Student: The target is a bacterial reactive intermediate/imine deaminase: MTGDRCTHTLITGEHFPKPAGPYSPGVSFERLVFVSGQGAVDPAAGKISSADTEMQTEQVLKNVQAILEASGSGLDYVLRCGVYLTDISEFRKMNAGYERMFGRHRPARTTVQVAALPGPEMKVEIDVIAYVP

The starting nanobody is: QVQLQESGGGLVQPGGSLRLSCAASGFNFQYRSMNWVRQAPGEGREWVSSINFDGSLTYYADSVKGRFTIARDNVKNTLYLLMDSLKSDDTAVYYCARGPVRARYNVEGYVSWGQGTQVTVSS

Predicted starting complex, target first:
Amino acid sequence: MTGDRCTHTLITGEHFPKPAGPYSPGVSFERLVFVSGQGAVDPAAGKISSADTEMQTEQVLKNVQAILEASGSGLDYVLRCGVYLTDISEFRKMNAGYERMFGRHRPARTTVQVAALPGPEMKVEIDVIAYVP
Amino acid sequence: QVQLQESGGGLVQPGGSLRLSCAASGFNFQYRSMNWVRQAPGEGREWVSSINFDGSLTYYADSVKGRFTIARDNVKNTLYLLMDSLKSDDTAVYYCARGPVRARYNVEGYVSWGQGTQVTVSS
């Protein structure tokens, strides 16, 4: 048994998009998992494949799920979401994809319109805080 | 209402094979990871296998690697466990459960469980 303190773990894996900058897909600390904001990049294609906000929201949450699973968590254990839209008039389309992915689970949530997201094709970005059961 | 219903258990001789099924309803099965867990008489629950939501990743306990295969059919909302080369040590009630694929250390955190199906391997 080592006595070393280990305060956090960087989440890595093959089944979610690689970071587009100097950050990790996610970081865990004790039982908490922080997932960086995800766009709708299809990890197999390496690009965003749909211009539809509902479909982008589903893909974003598939990417979030893959990152959470790499740390022993999942969508059923999400505590909080930040949802960032380029166009708030698409709130209902976002909610449709969001509800399809979360089902009956109801995390705390902020939803806002932002002036821009980092990719020109991005309509939605979501970050989460979750826990490991 | 979330429901998980296992079937396909039974009595089998050592070296035999069985196919377990788990019919899922009441949630979006295609967007959730699934697990098989077993419990032998007088023992705690033992994680057996996991499969992620689209089936691209599978995980197995060391005691079953090479003998068991987990699979899912997201159209029929059904999880499977194909068990080959069965041994007496595989005798247990087998449960399907909804939870993370990497929670094999703590199955107590799984959110939904089936009723279980008995597998008996007798010599």
């Amino acid at each position: 048994m080592t006595g070393d303190r280990c305060t956090h773990t960087l989440i890595t894996g093959e089944h979610f998009p690689k970071p587009a900058g100097p950050y990790s897909p996610g970081v865990s600390f004790e039982r908490l998992v922080f997932v960086s904001g995800q766009g709708a990049v299809d990890p197999a294609a390496g690009k965003i494949s749909s211009a539809d906000t509902e479909m982008q929201t589903e893909q974003v949450l598939k990417n979030v799920q893959a990152i959470l699973e790499a740390s022993g968590s999942g969508l059923d254990y999400v505590l909080r979401c930040g949802v960032y839209l380029t166009d708030i008039s698409e709130f209902r389309k976002m909610n449709a994809g969001y509800e399809r992915m979360f089902g009956r689970h109801r995390p705390a949530r902020t939803t806002v319109q932002v002036a821009a997201l980092p990719g020109p094709e991005m309509k939605v970005e979501i970050d989460v805080i979750a826990y490991v059961p | 209402q979330v429901q998980l219903q296992e079937s396909g258990g039974g009595l089998v001789q050592p070296g035999g094979s069985l196919r377990l099924s788990c019919a899922a309803s009441g949630f979006n099965f295609q967007y959730r990871s699934m697990n098989w867990v077993r419990q032998a008489p007088g023992e705690g629950r033992e994680w057996v296998s996991s499969i992620n939501f689209d089936g691209s990743l599978t995980y197995y306990a060391d005691s079953v690697k090479g003998r068991f295969t987990i699979a899912r059919d997201n159209v029929k909302n059904t999880l499977y466990l194909l068990m080959d080369s069965l041994k007496s040590d595989d005798t247990a009630v087998y449960y399907c459960a909804r939870g993370p694929v990497r929670a094999r250390y703590n199955v107590e955190g799984y959110v939904s469980w089936g009723q279980g199906t008995q597998v008996t391997v007798s010599s």

Tutor: Every structure and binding effect here is a computer prediction, not a measurement.

Student: Numbering sequentially along each chain, can the nanobody with V101P and R102H out-bind the starting design?

Tutor: Yes, it is predicted to, and both swaps stay. In CDR3, V101 only grazes the target's helix residue E69, whereas proline rests against it. R102's contact with target A70 goes, with no steady replacement from histidine, and binder F53 leaves target Q65. Proline may usefully stiffen the loop, but neither swap can be credited alone.

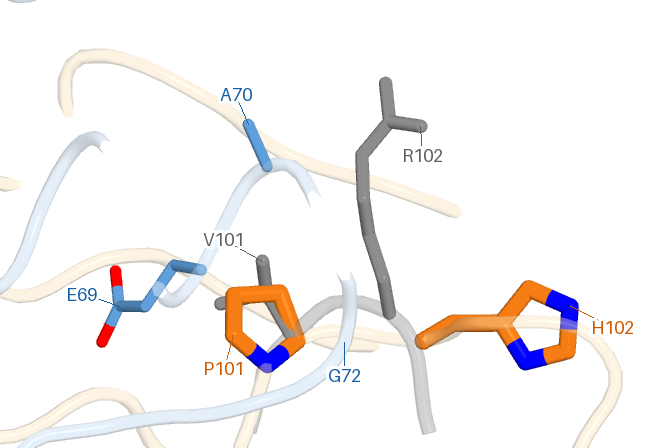
R102H and V101P by target E69, A70 and G72, with old side chains gray, new ones orange and target residues blue. Here and below, any dashes link polar atoms that lie close in one sampled model; the description keeps to bonds found in a majority of the models.

Student: Is binding better after L57R and P100T, or not?

Tutor: Not. It's predicted to be worse, so both are dropped. In CDR2, L57 lies against target H15, while arginine only skims H15 and E14. In CDR3, threonine keeps P100's packing and adds hydrogen bonds to target S73 and Y77. Binder F53 and H102 gain contacts too, but P101 loses target E69. The lost packing, or proline's lost rigidity, may outweigh the gains.

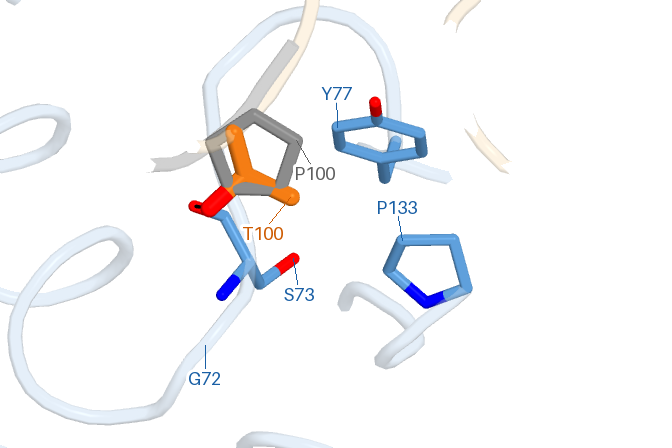
P100T among target G72, S73, Y77 and P133.

Student: Is this binder improved by S33G?

Tutor: It appears so in the prediction, and G33 is carried forward. This CDR1 serine hydrogen-bonds to target E69, and glycine does so through its backbone. Binder F53 gains its own backbone bond to E69 and settles against target Q65 and A66, though binder Y31 loses target R100. Removing the side chain plausibly lets the helix sit closer.

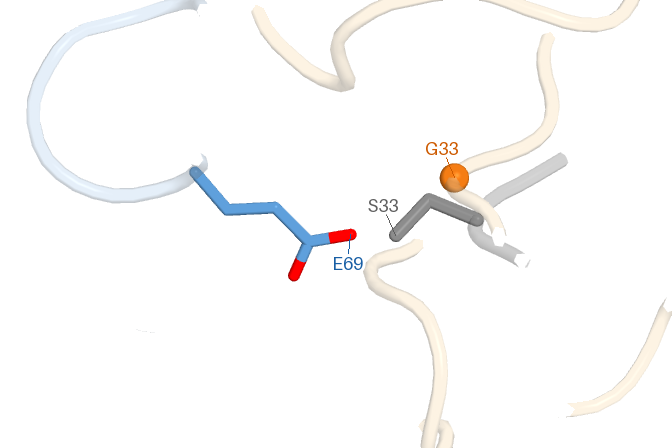
S33G beside target E69.

Student: What do R32N and G33Y do to the binder's affinity?

Tutor: They lower predicted affinity sharply and are discarded. In CDR1, R32 packs against target L75 and D76, forms a salt bridge with D76, and hydrogen-bonds to the backbone of target M101 and F102. The variant cannot be placed reliably, so its contacts are unknown. Asparagine lacks arginine's reach and charge, and tyrosine may crowd target E69.

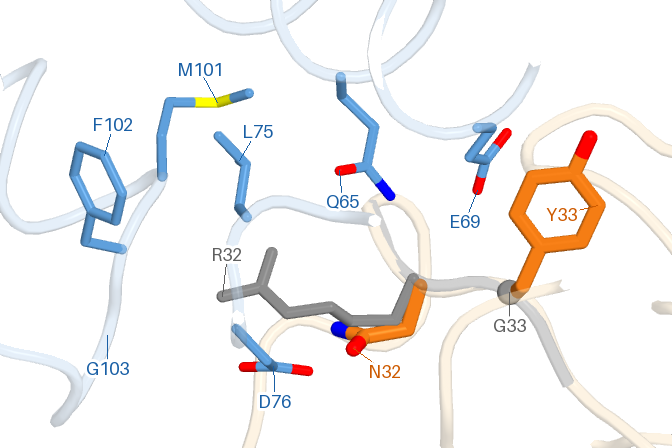
R32N and G33Y laid onto the earlier pose, near target E69, L75, D76, M101 and F102.

Student: Can the F53R and G109Y variant out-bind the best design so far?

Tutor: No, it falls far short in the prediction, with no dependable binding geometry. F53 in CDR2 covers target Q65, A66 and E69, and the backbone of G109 in CDR3 bonds to target Y77. A flexible, charged arginine may replace the flat ring poorly, or tyrosine may not fit where glycine sits.

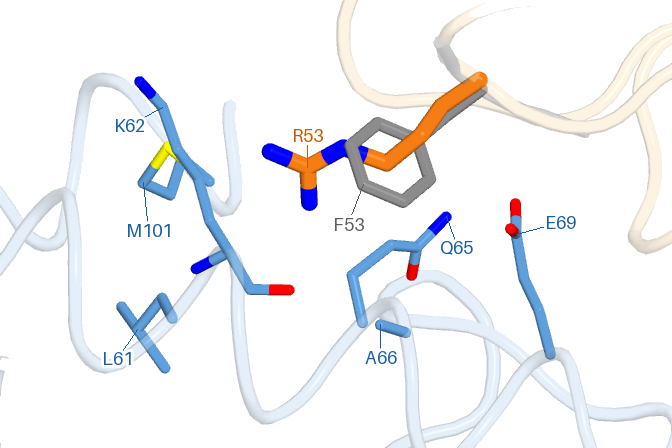
F53R laid onto the earlier pose, near target K62, Q65, A66 and E69.

Student: Is binding better after R32Y and Y105L, or not?

Tutor: Not. It's computed to be much worse, and how the variant sits is uncertain. Tyrosine cannot reproduce R32's salt bridge to target D76. In CDR3, Y105 bonds to the backbone of target S71 and G72 and touches V132, and leucine's side chain cannot form hydrogen bonds. Either loss could contribute.

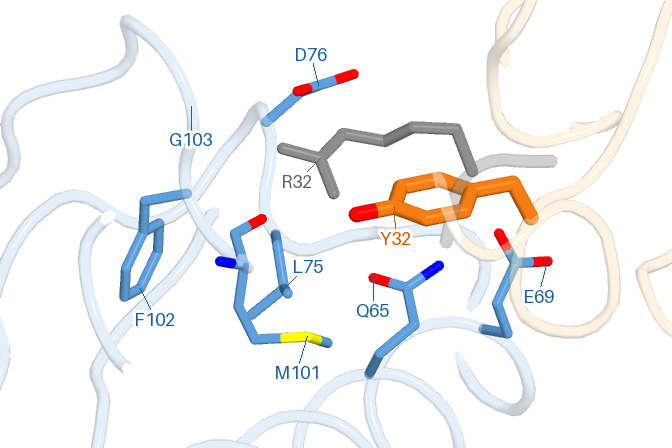
R32Y near target L75, D76, M101 and F102.

Student: Is the binder improved by R32Y, N52D and V111T?

Tutor: It appears not; predicted binding worsens greatly, leaving no trustworthy pose. Besides removing R32, this round puts a negative charge in CDR2 where N52 brushes the target's acidic E69. It also makes V111, a CDR3 residue lying on target D76 and Y77, more polar. Their effects cannot be separated.

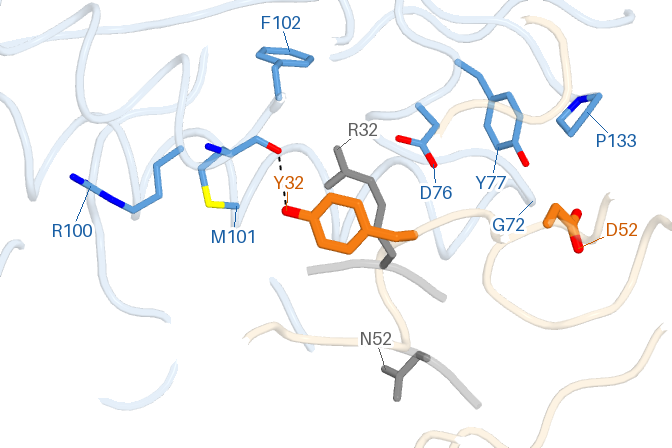
R32Y and N52D, with target residues including D76, Y77, M101 and F102.

Student: What do R104S and V111A do to affinity?

Tutor: Nothing meaningful; predicted affinity holds steady, and neither is adopted. CDR3 position 104 has no lasting target contact with either side chain. A111 gives up valine's packing on target D76 and Y77 but shows a backbone bond to Y77, while binder Y105 loses target V132. That packing seems dispensable or compensated.

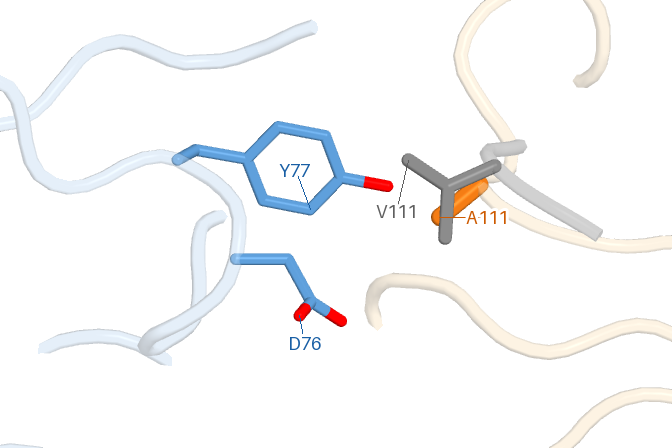
V111A beside target D76 and Y77.

Student: Can a variant with N28I, R32S and R98H out-bind the best design so far?

Tutor: No, it is predicted to fall far short, and its placement is unresolved. N28 in CDR1 bonds to the backbone of target R100, which isoleucine's side chain cannot do. Binder R32 and CDR3's R98 both form salt bridges with target D76, so replacing them together probably leaves that acid without a charged partner.

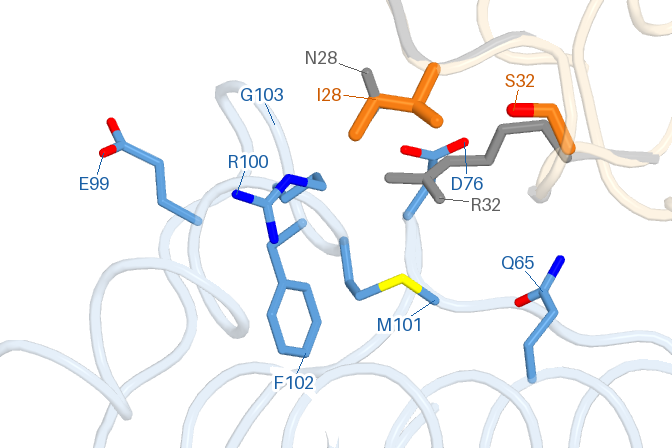
R32S and N28I laid onto the earlier pose, near target D76, R100, M101 and F102.

Student: Is binding better after Y31G and F53Y, or not?

Tutor: Not. Modelled binding is far worse. Y31 in CDR1 lies against target K62 and M101 and hydrogen-bonds to E58, while glycine keeps only the backbone bond to target Q65. Y53 retains phenylalanine's contacts and adds target K62, and binder S56 gains a bond to target H15. Losing the Y31 ring looks the likelier cause, though it is not isolated.

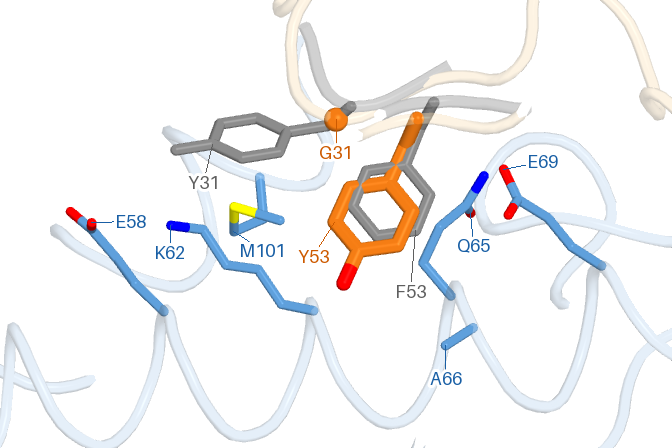
F53Y and Y31G by target E58, K62, Q65, A66, E69 and M101.

Student: Is the binder improved by V111A alone?

Tutor: It appears not; predicted binding is about the same, so valine stays. Packing against target D76 and Y77 again gives way to a backbone bond with Y77. With no accompanying swap, this suggests that valine's extra bulk is not essential.

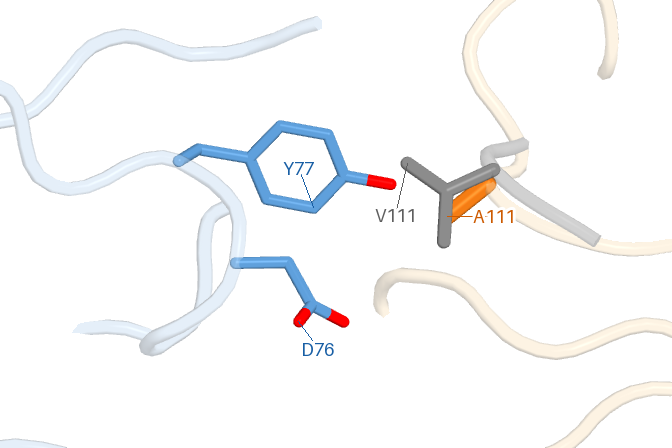
V111A with target D76 and Y77.

Student: What do D54L and L57K do to affinity?

Tutor: They raise predicted affinity, and both enter the best design so far. In CDR2, D54 has no stable contact, but leucine reaches target H15. Position 57 meanwhile leaves H15, its lysine just brushing target E14. Binder S56 gains a bond to H15, and Y105 stops packing against target G72 and V132. The rearranged grip on H15 may help, as may a more positive loop near acidic E14.

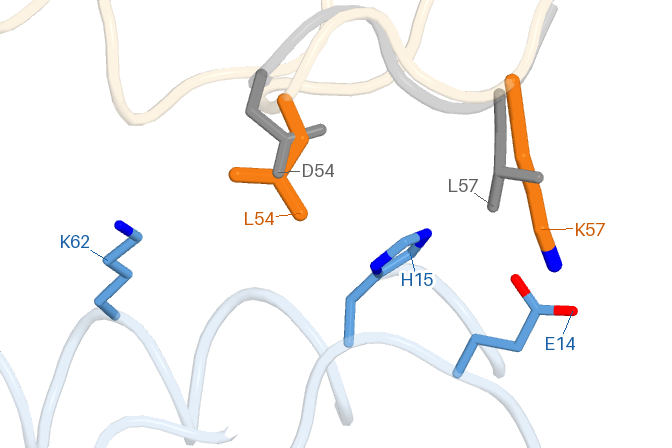
D54L and L57K near target E14, H15 and K62.

Student: Can the R32S, L54Y and G99R variant out-bind that design?

Tutor: No, it falls far short in the prediction, with no clear docking position. Serine cannot span R32's links to target D76, M101 and F102. Tyrosine adds bulk where L54 meets target H15, as does arginine where CDR3's G99 grazes target Y77. Every variant lacking R32 so far fares badly, although each carries other swaps.

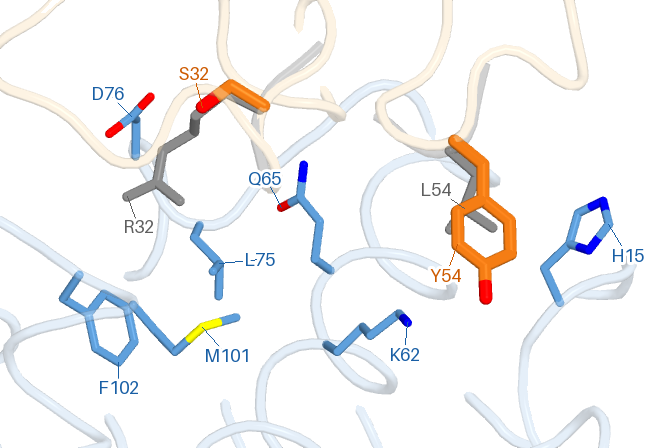
R32S and L54Y laid onto the earlier pose, near target H15, L75, D76, M101 and F102.

Student: Is binding better after N52H, L54D and Y105A, or not?

Tutor: Better, yes, as predicted, and all three are kept. N52 hardly reaches target E69, whereas histidine both packs against it and hydrogen-bonds to it. Position 54 returns to aspartate and nearly lets go of target H15, and binder S56 loses its bond there. Position 105 has no steady contact before or after. H52 is the most plausible contributor, but it is not tested alone.

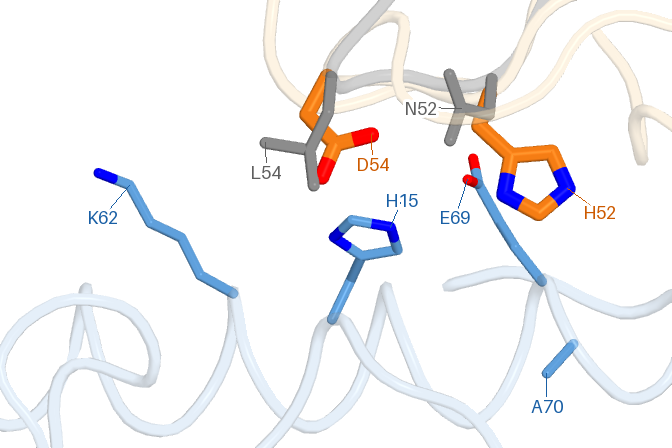
N52H and L54D by target H15, K62, E69 and A70.

Student: Is this binder improved by G33R?

Tutor: It appears not; predicted binding worsens drastically, and no reliable complex emerges. Arginine might seem a natural partner for target E69, but G33 already meets that residue with its backbone. There is probably no room for a large side chain, which also fits glycine beating serine and the poor result with G33Y in the mix.

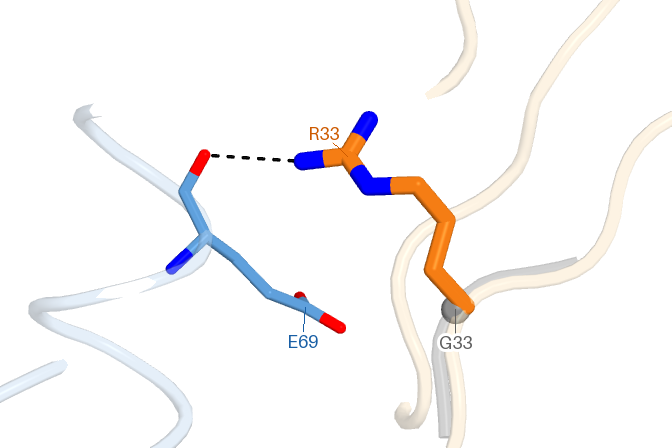
G33R beside target E69.

Student: What does P100N do to affinity?

Tutor: Nothing meaningful; computed affinity holds steady, and proline stays. P100 nestles among target G72, S73, Y77 and P133. Asparagine keeps most of that packing and adds hydrogen bonds to Y77 and the G72 backbone, while binder D54 comes near the like-charged target E69. That repulsion, or the cost of stripping water from an amide, may cancel the gain.

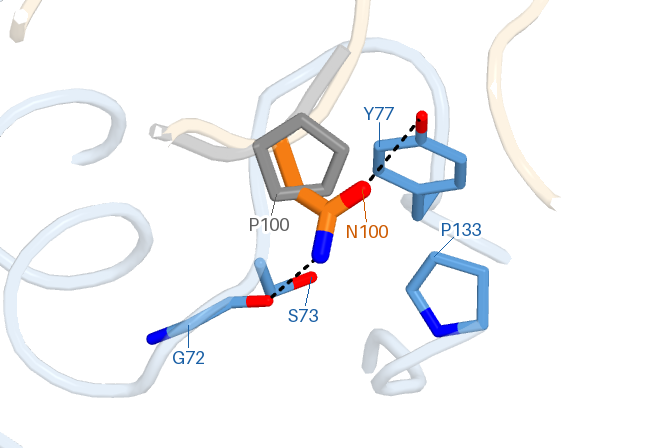
P100N among target G72, S73, Y77 and P133.

Student: Can a variant with F53M, G99N and Y110P out-bind the best design so far?

Tutor: No, it is expected to fall far short, and its pose is too uncertain to read. Methionine removes the ring lying along target Q65, A66 and E69. In CDR3, G99 and Y110 only skim target Y77, so contacts explain little there, but losing glycine or adding proline could distort the loop.

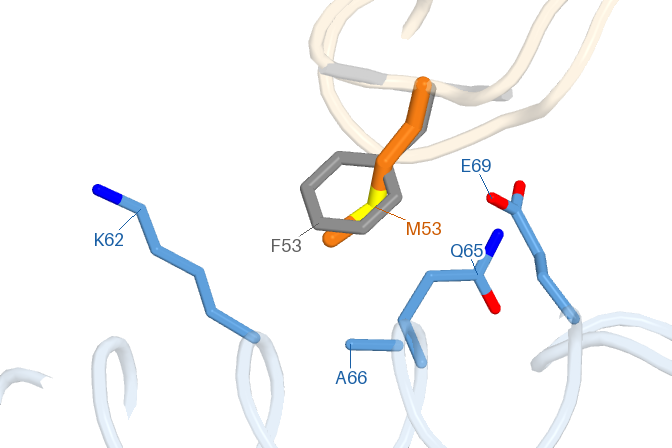
F53M laid onto the earlier pose, near target K62, Q65, A66 and E69.

Student: Which design is best overall?

Tutor: The one from round fourteen, predicted to bind far better than the start, with a confidently modelled interface. It carries S33G, N52H, L57K, V101P, R102H and Y105A: QVQLQESGGGLVQPGGSLRLSCAASGFNFQYRGMNWVRQAPGEGREWVSSIHFDGSKTYYADSVKGRFTIARDNVKNTLYLLMDSLKSDDTAVYYCARGPPHARANVEGYVSWGQGTQVTVSS

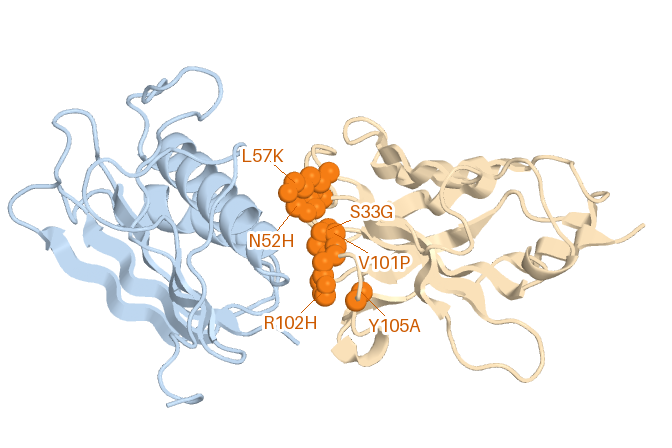
The final complex, with the target pale blue, the binder pale orange and side chains that differ from the start as orange spheres.

Student: What does this target want from a binder?

Tutor: The predictions favor a close fit around target E69: a tiny glycine at binder position 33, a hydrogen-bonding histidine at 52 and a compact proline at 101. They favor aromatic rings along the same helix, with binder Y31 on target K62 and M101, and binder F53 on target Q65, A66 and E69. At target D76 they favor the long, positive side chains of R32 and R98, with binder N28 bonding to the backbone of target R100 and G109 to target Y77. Of these preferences, only glycine at 33 rests on single swaps.

Binder position 100 tolerates asparagine and 111 tolerates alanine, while the side chains at 104 and 105 appear dispensable. The predictions argue against bulk at 33 and, less directly, against replacing R32, removing the rings at 31 and 53, or enlarging the glycines at 99 and 109. Extra hydrogen bonds alone do not ensure better predicted binding.